How do you grip a surface crowded with positive charge? This site, on an ArsR family transcriptional regulator from a Nitrososphaeria archaeon, mixes several arginines with two tyrosines and a glutamate. A binder must accommodate those charges while covering the greasier surfaces between them.

Target sequence: MLENELIDRVADVLGALGNRTRLRIIKLIAETDRPLHIKALSRALKVRYSAIYRHVATLRKAGIVTVHEVGRSRVVALRHQKELDDLLKIATQFTK

Starting minibinder, 88 residues: SDEKLKELAKEFAKKILKKYSKEEVRKALRDFEKDNFPENPEEKEKEEKLMEIIFKGIENFLREKGFENVDDDLIDKFFEFFKEEILQ

Each design mutates the best one so far, called the parent, and is compared with it. All structures and binding effects here are computed predictions, not measurements.

## Design 1: K34V

Q: What does K34V do in the binder's second helix?

A: It is predicted to bind worse, with no reliable pose. The original lysine only grazes target Lys39, so contacts don't explain the loss.

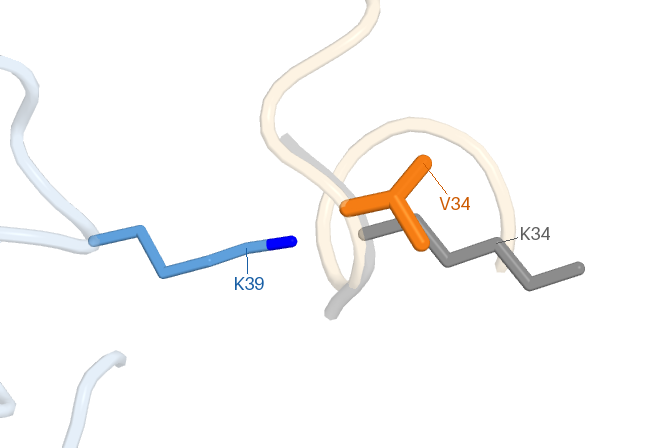
K34V near target Lys39, with the old side chain gray, the new one orange and target residues blue, as in all close-ups. Dashes in these pictures mark polar contacts in a single prediction; only those that persist from model to model count as bonds in the text.

## Design 2: F32Y

Q: How does F32Y, in the same helix, fare?

A: Predicted binding is worse. Binder Phe32 rests against target Tyr49, Ser50 and Tyr53, while the tyrosine version cannot be placed confidently. Its added hydroxyl may lack room or a partner.

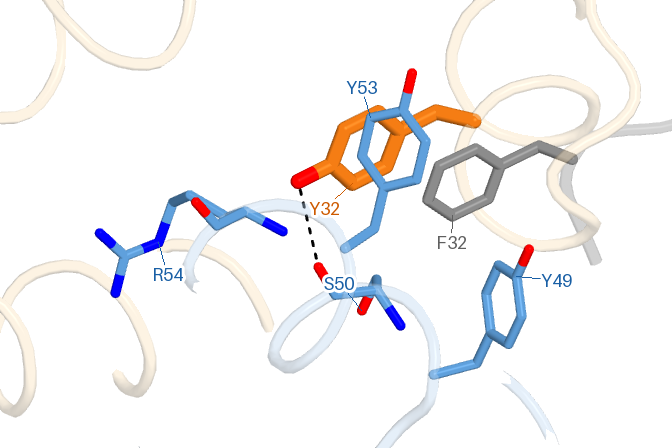
F32Y with target Tyr49, Ser50, Tyr53 and Arg54.

## Design 3: K44Y/F55L

Q: What happens with K44Y/F55L in the third helix?

A: The pair is predicted to bind worse, and the pose becomes uncertain. It removes both binder Lys44's salt bridge to target Glu69 and binder Phe55's ring from target Ser50, Tyr53 and Arg54. Either could be responsible.

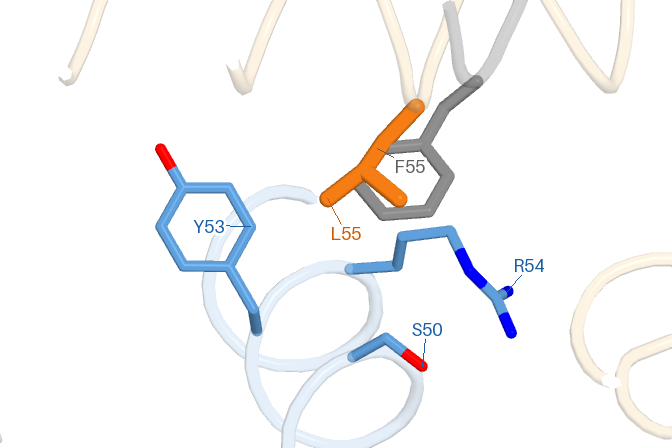
F55L with target Ser50, Tyr53 and Arg54.

## Design 4: F55W

Q: And F55W alone?

A: It is predicted to bind about the same. Tryptophan keeps target Tyr53 and Arg54 but lets go of Ser50. Elsewhere, binder Asp72 gains a salt bridge to target Arg22, while binder Asp35 loses one to target Arg74. The starting design remains the parent.

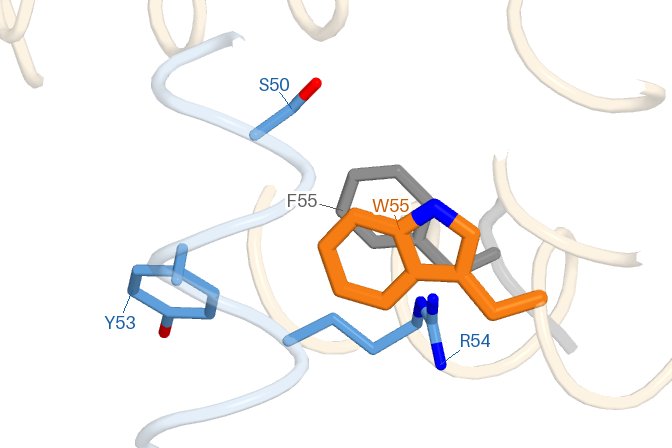
F55W with target Ser50, Tyr53 and Arg54.

## Design 5: F37G/P38E

Q: What does F37G/P38E do to the binder's loop?

A: This design is predicted to bind worse and has no dependable pose. Binder Phe37 lies across target Glu69, Arg72, Ser73 and Arg74, whereas Pro38 just brushes Arg72. Losing the ring or loosening the loop could each hurt.

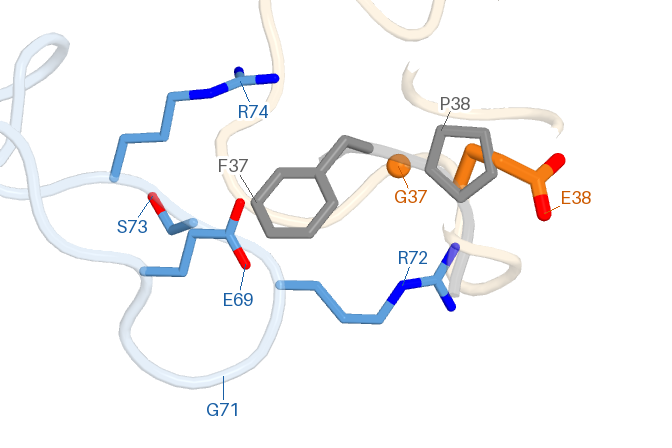
F37G/P38E laid onto the parent's pose, with target Glu69 and Gly71 through Arg74.

## Design 6: E39I/K44R

Q: How about E39I/K44R, in the loop and third helix?

A: Together they are predicted to bind better, and this becomes the parent. Binder Ile39 leans on target Arg72, as the glutamate did. Binder Arg44 keeps the salt bridge to target Glu69, hydrogen-bonds to Gly71's backbone and packs against Glu69 and the like-charged Arg74. Arginine's broader reach may help, but neither mutation is tested alone.

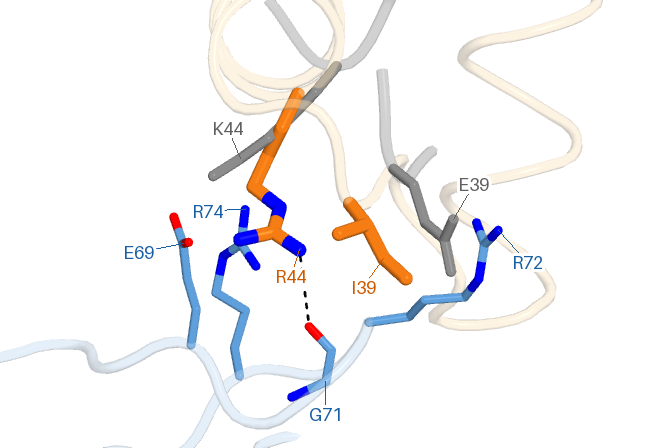
E39I/K44R with target Glu69, Gly71, Arg72 and Arg74.

## Design 7: D35N/E48I

Q: What follows when D35N/E48I removes two acids?

A: Predicted binding hardly moves, so the parent stays. In the loop, binder Asn35 keeps a hydrogen bond to target Tyr49 but drops the one to Ser73. In the third helix, Ile48 trades a salt bridge with target Arg74 for packing. It also removes a negative charge near target Glu69, which may compensate.

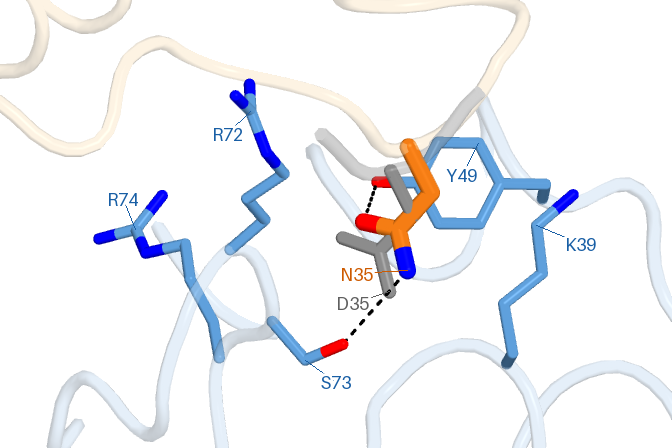
D35N with target Lys39, Tyr49, Arg72, Ser73 and Arg74.

## Design 8: D72Q

Q: What does D72Q do in the fourth helix?

A: It is predicted to bind far worse, leaving no trustworthy pose. Binder Asp72 forms a salt bridge with target Arg54, hydrogen-bonds to His55 and touches Ala51. A longer, neutral glutamine probably cannot reproduce that arrangement.

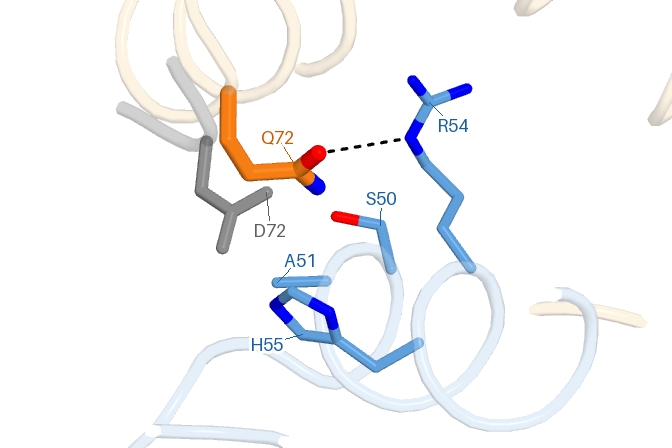
D72Q with target Ser50, Ala51, Arg54 and His55.

## Design 9: K34N

Q: How does K34N, a polar replacement, fare?

A: It is predicted to bind worse. Lysine's glancing touch on target Lys39 gives way to no lasting contact, too little to explain the result. Asparagine and valine both favor helices less than lysine does, so the cost may lie within the binder.

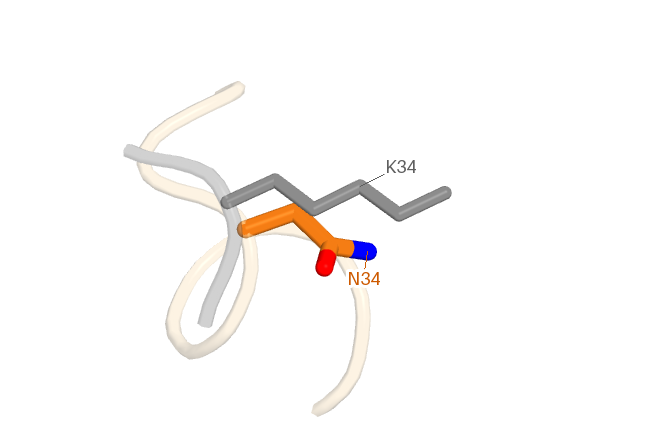
K34N, with no target residue close enough to draw.

## Design 10: E48A

Q: What comes of trimming a side chain with E48A?

A: Predicted binding is essentially unchanged, and the parent is kept. Alanine only skims target Tyr53 and Arg74. Again, losing attraction to Arg74 may be balanced by losing repulsion from target Glu69.

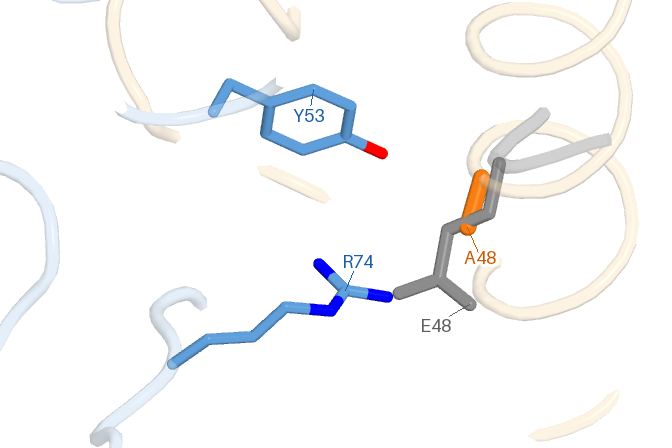
E48A with target Tyr53 and Arg74.

## Design 11: E80D

Q: What does E80D, one carbon shorter, do in the fourth helix?

A: It is predicted to bind far better and is carried forward. Binder Glu80 bridges to target Arg48 in the starting design but has no stable contact in the parent. Asp80 restores that salt bridge, perhaps because a shorter side chain holds its charge more steadily.

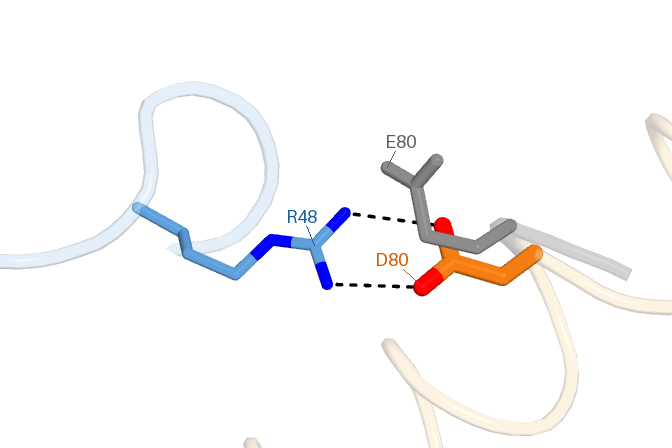
E80D with target Arg48.

## Design 12: E48W/F55Y

Q: What about E48W/F55Y in the third helix?

A: Binding is predicted to be far worse, with no convincing pose. Bulky tryptophan replaces binder Glu48's salt bridge to target Arg74, and a hydroxyl joins the ring that meets target Tyr53 and Arg54. This design cannot separate the two effects.

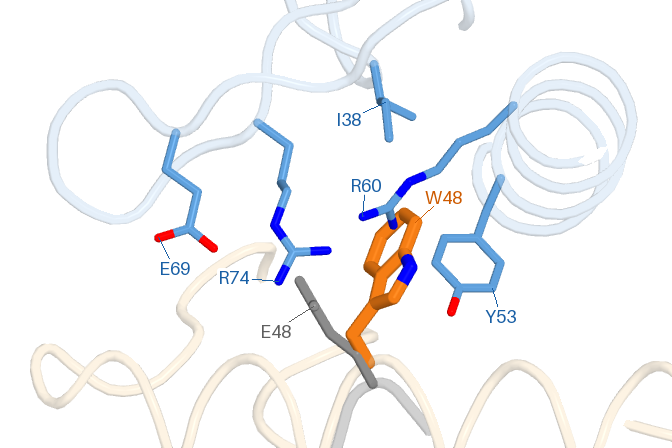
E48W with target Ile38, Tyr53, Arg60, Glu69 and Arg74.

## Design 13: D80Q

Q: Where does D80Q leave the design?

A: It is predicted to bind far worse. Glutamine touches target Arg48 and hydrogen-bonds to Ser50, but the salt bridge is gone, as is binder Asp76's bridge to target Arg54. Together with E80D, this suggests that both charge and length matter.

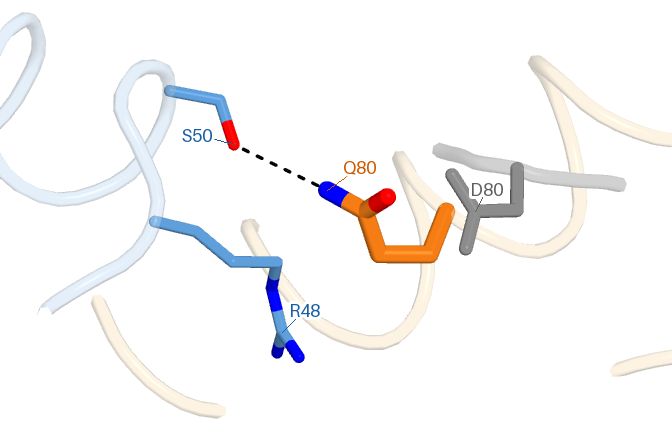
D80Q with target Arg48 and Ser50.

## Design 14: D35V

Q: What is the effect of D35V in the loop?

A: The prediction is about level, so the parent stands. Valine still packs against target Tyr49 without aspartate's hydrogen bond, which therefore seems dispensable.

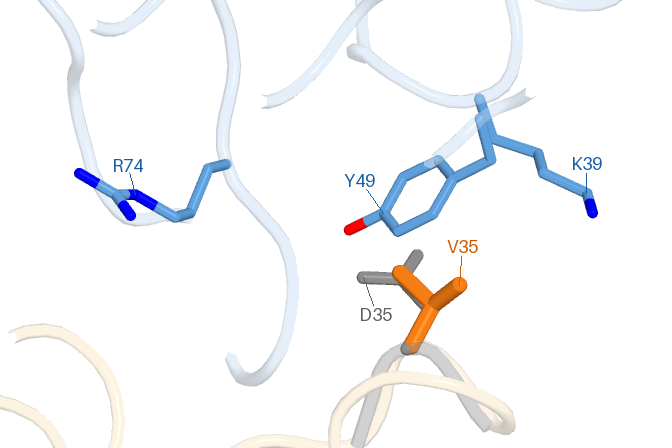
D35V with target Lys39, Tyr49 and Arg74.

## Design 15: R44F/F55M

Q: How does R44F/F55M fare?

A: It is predicted to bind far worse. Binder Phe44 touches target Glu69, Arg72 and Arg74 but forms no salt bridge. Binder Met55 keeps target Tyr53 and Arg54 and adds Ser50. The extra packing may not repay the lost charge, the lost ring at 55, or both.

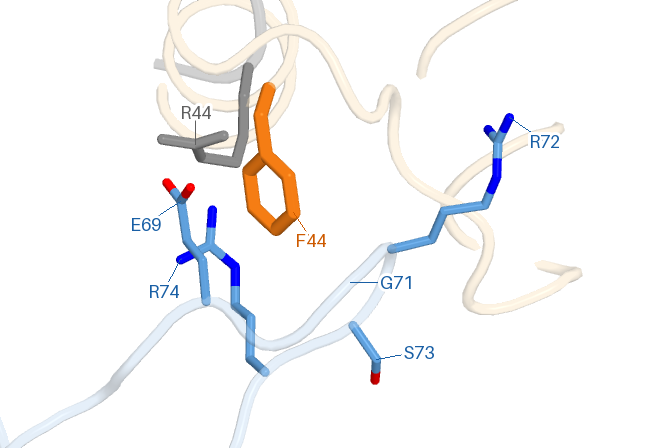
R44F with target Glu69 and Gly71 through Arg74.

## Design 16: F37W

Q: What does a larger loop ring, F37W, do?

A: It is predicted to bind better and becomes the parent. Tryptophan retains phenylalanine's contacts with target Tyr53 and Arg74, and adds packing and a backbone-to-backbone hydrogen bond with Arg72. Its broad face plausibly suits the flat charged groups of arginines. Binder Glu48 also gains a salt bridge to target Arg60.

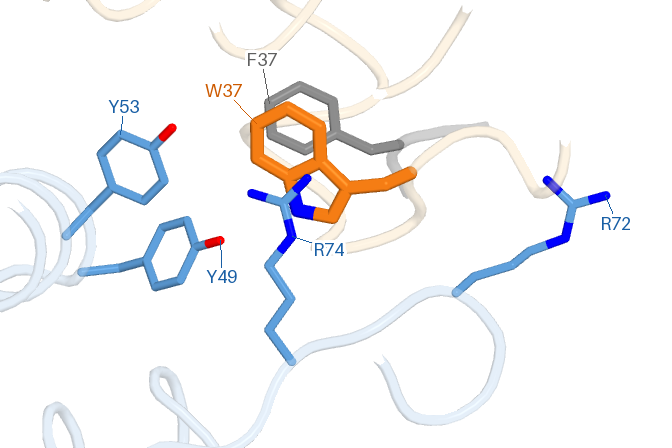
F37W with target Tyr49, Tyr53, Arg72 and Arg74.

## Design 17: F55Y

Q: What does F55Y do by itself?

A: Predicted binding is far worse. Tyrosine stays on target Tyr53 and Arg54, but both it and binder Phe79 lose target Ser50. Tryptophan also gives up Ser50 with no evident penalty, so the likelier problem is a poorly accommodated hydroxyl.

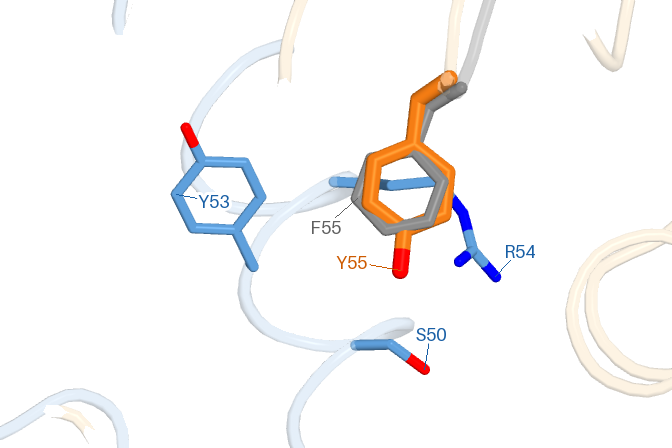
F55Y with target Ser50, Tyr53 and Arg54.

## What this target wants

Design 16 is the best overall. It carries F37W/E39I/K44R/E80D and is predicted to bind far better than the start, with a confidently modelled interface.

Final sequence: SDEKLKELAKEFAKKILKKYSKEEVRKALRDFEKDNWPINPEEREKEEKLMEIIFKGIENFLREKGFENVDDDLIDKFFDFFKEEILQ

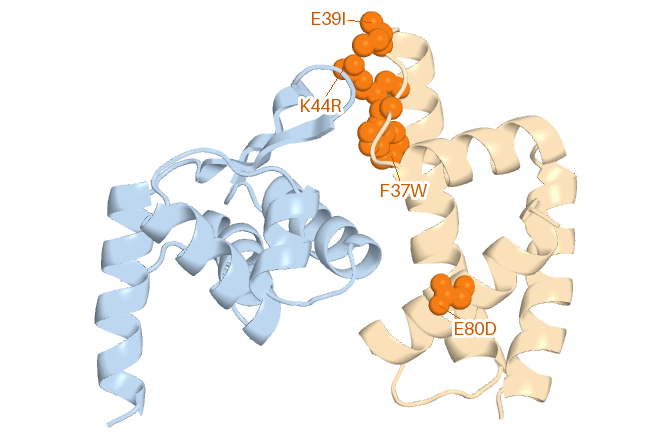
The final complex, with the target pale blue, the binder pale orange and side chains that differ from the start as orange spheres.

The predictions favor short acids on the binder's fourth helix: Asp72 facing target Arg54 and His55, and Asp80 facing target Arg48. Binder Asp76 supports them but is never varied. Across the site, they favor binder Arg44 against target Glu69, although its benefit appears only alongside Ile39.

Between these charges, the predictions favor aromatic rings: binder Trp37 against target Tyr53, Arg72 and Arg74, and binder Phe32 and Phe55 around target Ser50 and Tyr53. Tryptophan is tolerated at 55, and binder positions 35 and 48 accept some neutral replacements.

In the binder, they argue against tyrosine at 32 or 55, glutamine at 72 or 80, and valine or asparagine at 34. Stripping the ring from 37 or the charge from 44 also looks risky, though each is tested only with a second mutation.